The target is deoxyxylulose-5-phosphate synthase from Actinomycetes.

Target sequence, possibly a single domain of the enzyme: MRQRTHHVCLSCRKGFKRDLGAPAGPCPDCAEAMVEAGEQLAVPPRADRDAWRALTVVLGAGLRFHPECRCCNDGPGYRPRTMREVRERREEAARSGRPLAEVLAEPGPWARI

Starting minibinder sequence, 79 residues: DLKLSVKAKAPKGYKVLSAKGLLIKKNIYVKVRVQDKDGNIYTYYISLRKPKKPLKGQKRNVRAYSGDKPLPFTIIFLN

Here is the predicted structure of the unmutated complex.
Amino acid sequence: MRQRTHHVCLSCRKGFKRDLGAPAGPCPDCAEAMVEAGEQLAVPPRADRDAWRALTVVLGAGLRFHPECRCCNDGPGYRPRTMREVRERREEAARSGRPLAEVLAEPGPWARI
Amino acid sequence: DLKLSVKAKAPKGYKVLSAKGLLIKKNIYVKVRVQDKDGNIYTYYISLRKPKKPLKGQKRNVRAYSGDKPLPFTIIFLN
Repeated sequence: MRQRTHHVCLSCRKGFKRDLGAPAGPCPDCAEAMVEAGEQLAVPPRADRDAWRALTVVLGAGLRFHPECRCCNDGPGYRPRTMREVRERREEAARSGRPLAEVLAEPGPWARI
Repeated sequence: DLKLSVKAKAPKGYKVLSAKGLLIKKNIYVKVRVQDKDGNIYTYYISLRKPKKPLKGQKRNVRAYSGDKPLPFTIIFLN
């Protein structure tokens, strides 16, 4: 049984389902290259520009939305879904000197509760 | 940083296992763990802005995600 994944067009703010392992190709609507984002992405509504900006940063840092393990129900772990969360993580990365990709993916304040 | 006492209401079909809150400056962080009918456990990470008014007694309706699974919650602040 083939698993499906989400390819996204960041310009159109649209997601398209593809077979897992399929190469990322041009967007059907605008022809720009799409990004394979992962099986566990909750594709934001097209109108939610803040969520799409956050997703752009997350994908740009190299993070994806794949399951952490097959037996886990929590998807890819924590990922920022708003630009407020992203800005907090950018500030933390700058303060700590740690790579942005690592800081973006950590639970951060939620780990302390 | 201030730990917050919170309660979470989940939709029908989900049991709330825990709800914990943290206030850092003007940002509120709530972590909710829920269990569905099949026993699967999900963690939801919620981020909110602190209002100008005191938090005690306030209710917030939020939509949060665990992976690709959205759920609506009502968050009730007890202190």

All structures and binding outcomes here are computed, not measured.

## Positions 21 and 29

What happens when the binder takes the substitutions G21A/Y29L? Computed binding goes down sharply. In the starting binder, Gly21 on strand 2 only grazes target Ile113, while Tyr29 on strand 3 hydrogen-bonds to target Glu88 and rests against Pro109 and Trp110. Leucine lacks both the hydroxyl and the flat ring, a plausible cost. However, the candidate cannot be placed reliably on the target, and alanine's added methyl may also matter.

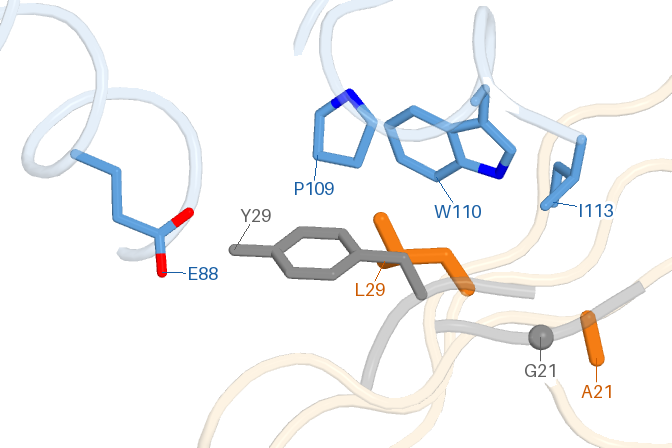
Binder substitutions Y29L and G21A near target Glu88, Pro109, Trp110 and Ile113, with old side chains gray, new ones orange and target residues blue. Only one of the repeated predictions is pictured each time, with dashes for its possible hydrogen bonds; some don't hold up in repeat predictions, and the text doesn't count them.

## Positions 1 and 20

How does D1Y/K20F, which trades charges for aromatic rings, fare? The modelled interaction gets much weaker. The binder's terminal Asp1 forms a salt bridge with target Arg112, and its Lys20, on strand 2, lies against target Ile113. Tyrosine cannot supply that negative charge, and phenylalanine is less flexible than lysine. With no dependable structure for the new complex, either explanation remains an inference.

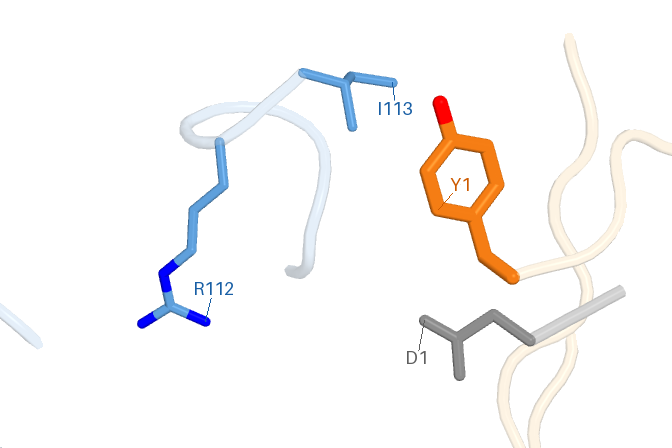
Binder substitution D1Y with target Arg112 and Ile113.

## Positions 29 and 65

What does replacing two tyrosines through Y29D/Y65P do? It is computed to be strongly unfavorable, and no clear binding arrangement emerges. Aspartate at binder position 29 would put a negative charge near target Glu88, formerly a hydrogen-bond partner. Binder Tyr65, on strand 5, leans on target Ala42 and Arg81; proline would give up that aromatic surface and could distort the strand.

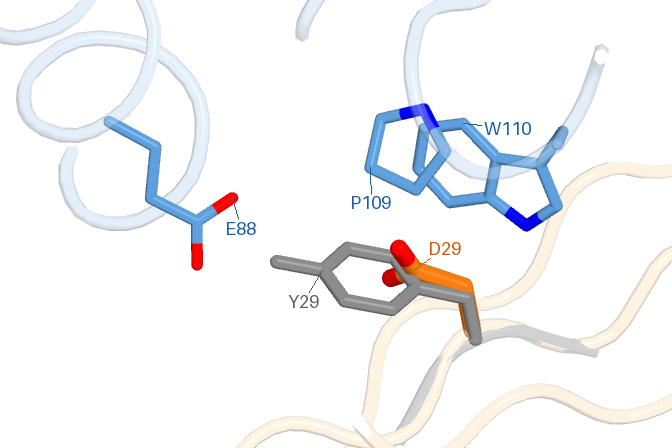
Binder substitution Y29D, overlaid on the parent's pose, with target Glu88, Pro109 and Trp110.

## Positions 45 and 49

How does strand 4 respond to Y45K/R49V? Computed binding goes down. In the parent sequence, Tyr45 sits against target Tyr78 and Trp110, and Arg49 lies alongside target Arg84. Lysine is probably a poor stand-in for a ring among aromatic neighbors, while valine removes a like-charge pairing but has less reach. The candidate's placement is too uncertain to show new contacts.

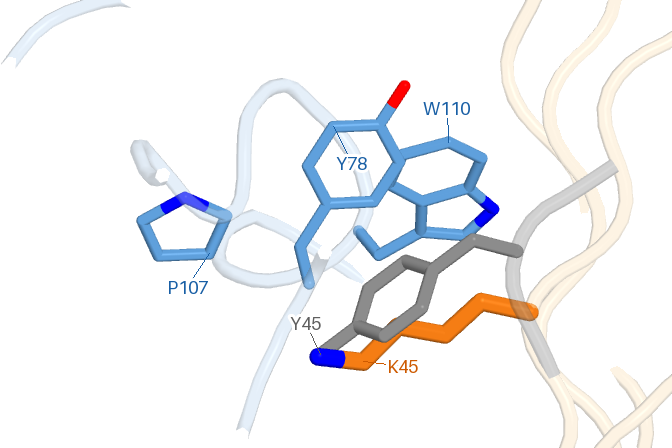
Binder substitution Y45K beside target Tyr78, Pro107 and Trp110.

## Positions 27 and 29

What if N27W/Y29N puts a ring at one strand 3 position and removes it from another? The modelled interaction becomes far weaker, leaving no trustworthy pose. Binder Asn27 and Tyr29 each hydrogen-bond to target Glu88 in the parent. Asparagine at 29 stays polar but is probably too small to cover target Pro109 and Trp110, and tryptophan at 27 evidently does not rescue the candidate.

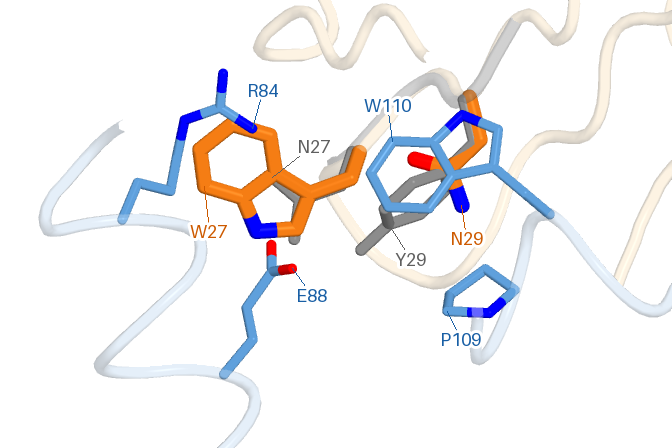
Binder substitutions Y29N and N27W, superimposed on the parent's pose, with target Arg84, Glu88, Pro109 and Trp110.

## Positions 31 and 67

Does K31M/G67K, which leaves the net charge unchanged, make a difference? It is computed to be unfavorable. Binder Lys31, on strand 3, lies against target Trp110 and Ile113 and hydrogen-bonds to their backbone, as methionine's side chain cannot. Binder Gly67, in a loop, skims target residues including Gln40, Asp74 and Pro76, where a lysine might be crowded. No reliable complex is available to check either idea.

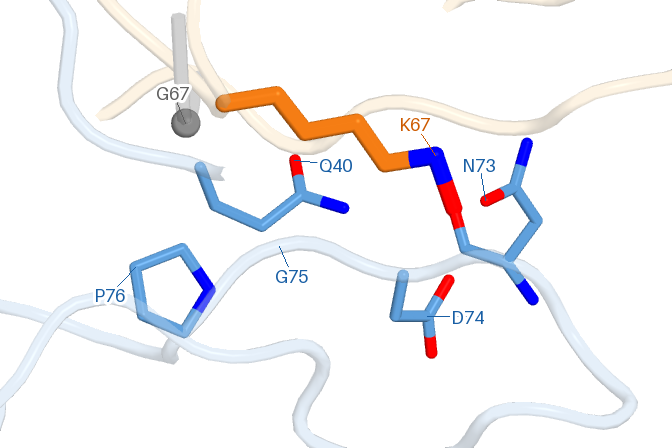
Binder substitution G67K with target Gln40, Asn73, Asp74, Gly75 and Pro76.

## Positions 66 and 68

What comes of S66Y/D68S? Computed binding is essentially unchanged, so the parent sequence stays. On binder strand 5, Ser66 hydrogen-bonds to target Asp74; tyrosine instead covers Asp74 and Gly75 and bonds to the Gly75 backbone. In the adjoining binder loop, Ser68 keeps the backbone hydrogen bond and packing with target Gln40 but loses Ala42. Binder Asn27 also releases target Glu88. The gains and losses may roughly cancel.

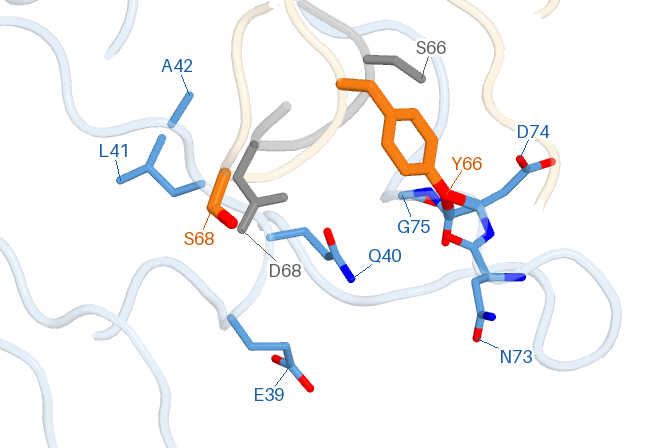
Binder substitutions S66Y and D68S with target Glu39 through Ala42 and Asn73 through Gly75.

## Positions 70 and 71

What is the effect of P70S/L71V on strand 6? Computed binding goes up, and this candidate becomes the parent sequence. Neither position makes lasting contact with the target, before or after. Elsewhere, binder Asn27 and Ser66 actually lose their hydrogen bonds to target Glu88 and Asp74, respectively, so the contacts do not explain the gain. Removing proline and adding strand-favoring valine might help the binder's own fold.

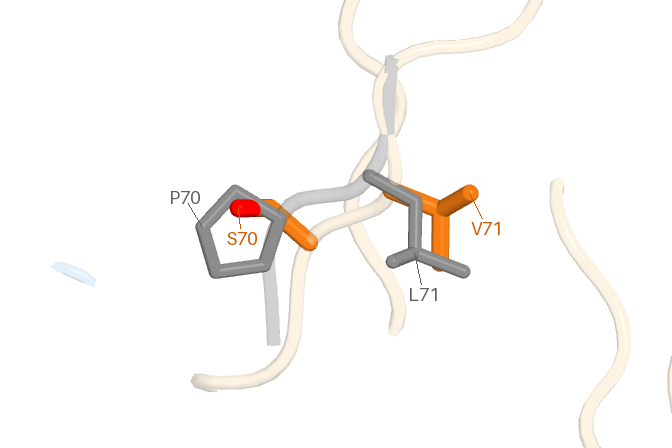
Binder substitutions P70S and L71V, with no target residue near enough to be drawn.

## Positions 42 and 45

How does the new parent take Y42F/Y45T on strand 4? The modelled interaction gets weaker. Binder Phe42 meets target Asn73 just as tyrosine does. Binder Thr45 still touches target Trp110 but no longer reaches Tyr78, suggesting that a large ring is needed to span that pair. The hydrogen bond from binder Asn27 to target Glu88 returns without making up the difference.

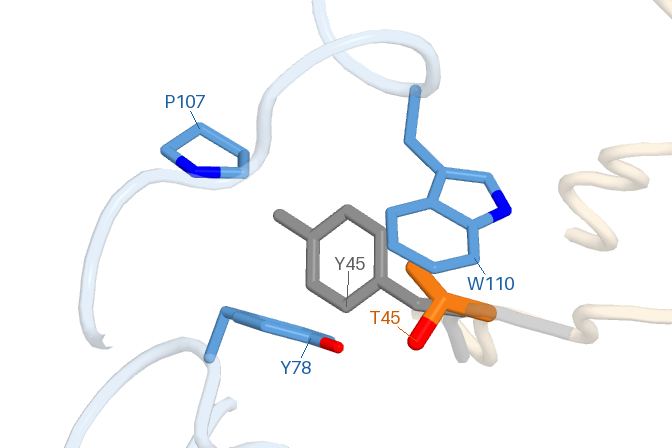
Binder substitution Y45T with target Tyr78, Pro107 and Trp110.

## Positions 45 and 47

Where does Y45H/S47K lead? Computed binding goes down steeply. Binder Ser47, on strand 4, hydrogen-bonds to target Arg84 and contacts Glu85 and Trp110. Lysine keeps Trp110 and forms a salt bridge with target Glu88, but gives up the rest. Binder His45 holds target Trp110 yet, like threonine, loses Tyr78. Elsewhere, binder Tyr42 gains a hydrogen bond to target Asn73, and binder Tyr65 leaves target Ala42. The new polar contacts apparently cannot offset these losses.

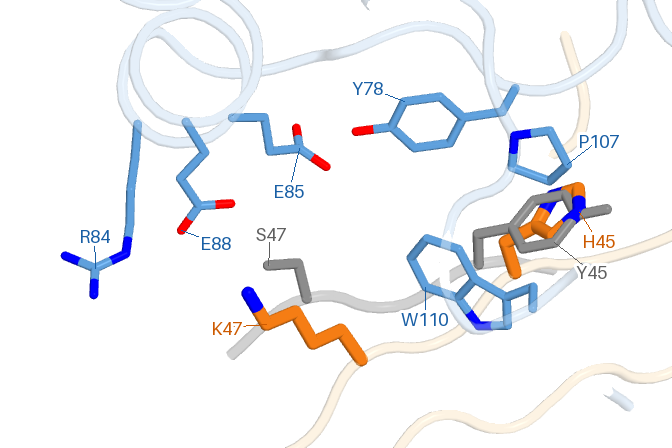
Binder substitutions S47K and Y45H among target Tyr78, Arg84, Glu85, Glu88, Pro107 and Trp110.

## Positions 29 and 46

What about the hydrophobic pair Y29I/I46F? It is computed to be highly unfavorable, and the binder's position becomes uncertain. Isoleucine cannot reproduce the hydrogen bond from binder Tyr29 to target Glu88, nor its flat face against Pro109 and Trp110. Binder Ile46, on strand 4, bonds to target Trp110 through its backbone, which a bulkier side chain could disturb indirectly. The repeated losses implicate Tyr29, although no candidate changes it alone.

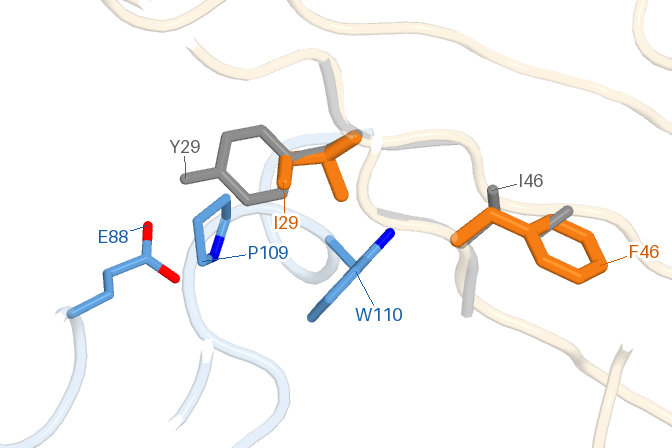
Binder substitutions Y29I and I46F, placed on the parent's pose, with target Glu88, Pro109 and Trp110.

## Positions 20 and 24

Does K20L/I24Q on strand 2 shift the balance? The modelled interaction stays about as strong, and the substitutions are not kept. Binder position 20 moves from target Ile113 to Trp110, while Gln24 retains isoleucine's contact with target Pro109.

The surroundings adjust too. Binder Leu22 exchanges target Arg112 for Trp110, binder Asp1 reaches target Pro109, and binder Asn27 regains target Glu88. Against this, binder Val30 and Lys31 lose their hydrogen bonds with target Trp110, in what looks like an even trade.

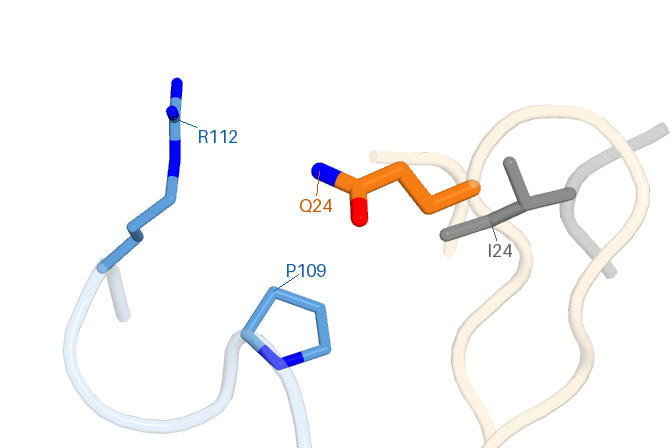
Binder substitution I24Q near target Pro109 and Arg112.

## Positions 47 and 66

What happens when S47L/S66Y enlarges two serines? Computed binding goes up sharply, making this the new parent sequence. Binder Leu47 gives up serine's hydrogen bonding to target Arg84 and nestles against Arg84, Glu85 and Trp110. Charged residues have nonpolar stretches in their side chains, which probably suit leucine here.

Binder Ser66 only brushes target Asp74, whereas Tyr66 lies along the target's Gly75, Pro76 and Gly77 and hydrogen-bonds to the Gly77 backbone. Glycines leave a loop's backbone open to a flat ring. Binder Tyr45 also picks up target Pro107. S66Y appeared earlier without a net gain, but in different company, so neither substitution can take sole credit.

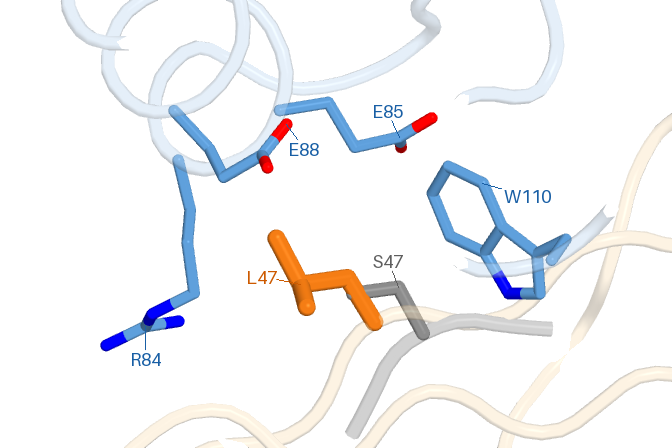
Binder substitution S47L with target Arg84, Glu85, Glu88 and Trp110.

## Positions 3 and 70

How does K3P/S70P, adding one proline and restoring another, turn out? The modelled interaction gets far weaker. Binder Lys3, on strand 1, has only a glancing contact with target Arg112 to lose, and position 70 holds none either way. Yet the binder shifts: its Tyr29, Leu47 and Tyr66 lose their packing against target Glu88, Arg84 and Gly77, respectively. Proline lacks the backbone hydrogen used in strand pairing, so a disturbed sheet is a plausible cause.

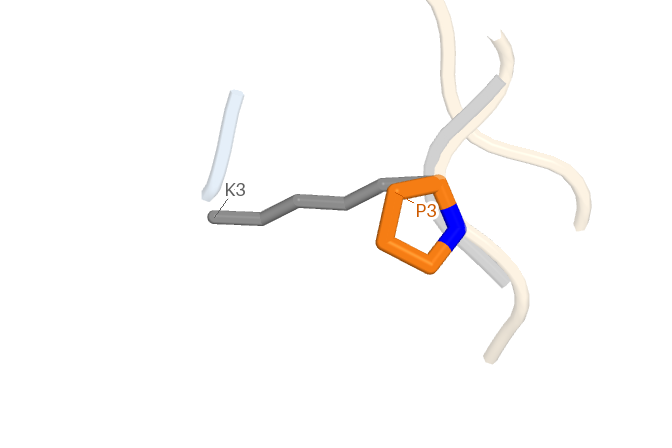
Binder substitution K3P, with the parent overlaid on the new pose and no target residue close enough to draw.

## Positions 31 and 65

What follows from K31N/Y65W? Computed binding goes down by a wide margin. Binder Asn31 preserves the hydrogen bond to the backbone of target Trp110, but loses lysine's packing against Trp110 and Ile113. Binder Trp65 keeps tyrosine's contacts with target Ala42 and Arg81, while binder Leu22 slips off target Arg112. Lysine's long chain may therefore matter alongside its polar tip, though tryptophan's bulk could contribute to the loss.

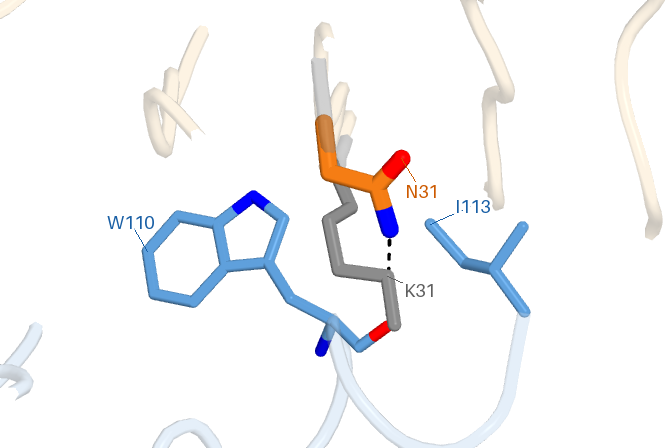
Binder substitution K31N beside target Trp110 and Ile113.

## Positions 22 and 65

How does the candidate L22Y/Y65D compare? It is computed to be very unfavorable, with no well-defined complex. Binder Leu22, on strand 2, fits among target Pro109, Arg112 and Ile113, where tyrosine may be too large. Aspartate at binder position 65 could in principle pair with target Arg81, but it removes the ring that covers that residue and Ala42.

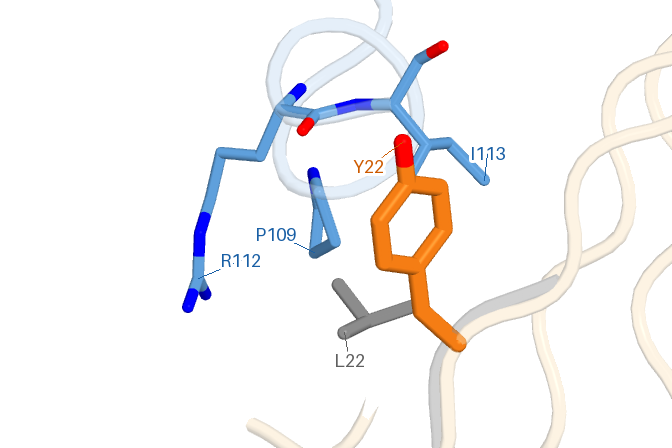
Binder substitution L22Y, mapped onto the parent's pose, with target Pro109, Arg112 and Ile113.

## Positions 1 and 24

What does D1E/I24V, one carbon added and one removed, do? The modelled interaction becomes much weaker. Binder Glu1 maintains the salt bridge with target Arg112. Binder Val24, however, loses isoleucine's contact with target Pro109 and merely grazes Arg112, which binder Leu22 also stops resting against. Looser packing may be responsible, although these modest changes do not fully explain so large a drop.

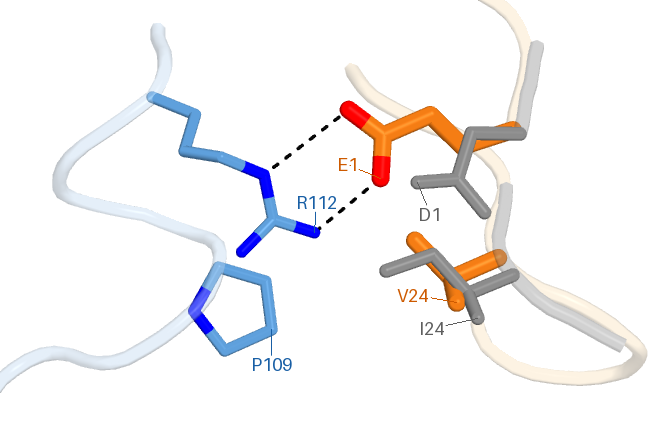
Binder substitutions D1E and I24V with target Pro109 and Arg112.

## What the predictions favor

The best design carries S47L/S66Y/P70S/L71V. Its interface is predicted with confidence, and its computed binding is far stronger than that of the starting sequence.

Final sequence: DLKLSVKAKAPKGYKVLSAKGLLIKKNIYVKVRVQDKDGNIYTYYILLRKPKKPLKGQKRNVRAYYGDKSVPFTIIFLN

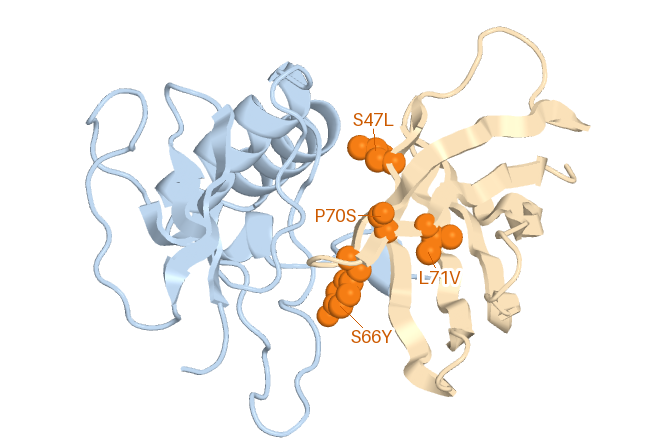
The whole final complex, with the target pale blue, the binder pale orange and side chains that differ from the start shown as orange spheres.

Because substitutions come in pairs, preferences at single positions are inferences. The predictions favor a binder that surrounds target Pro109 and Trp110. On the binder, that means tyrosine at 29 to pack and to bond with target Glu88, a large ring at 45 reaching target Tyr78, and a long hydrogen-bond donor such as lysine at 31. The backbones of binder Val30 and Ile46 also bond to target Trp110. Binder Leu22 and a sufficiently long side chain at 24 cover target Pro109, while an acidic residue at 1 pairs with target Arg112.

Around this center, the predictions favor binder Leu47 against the target's Arg84 and Glu85, together with Tyr66 along the target's glycine-rich loop. They also favor keeping binder Tyr65 over target Ala42 and Arg81, and having Ser70 with Val71 on strand 6. They argue against removing the binder's rings at 29, 45 or 65, shortening its side chains at 24 or 31, putting proline into its strands, and sacrificing packing for an extra salt bridge.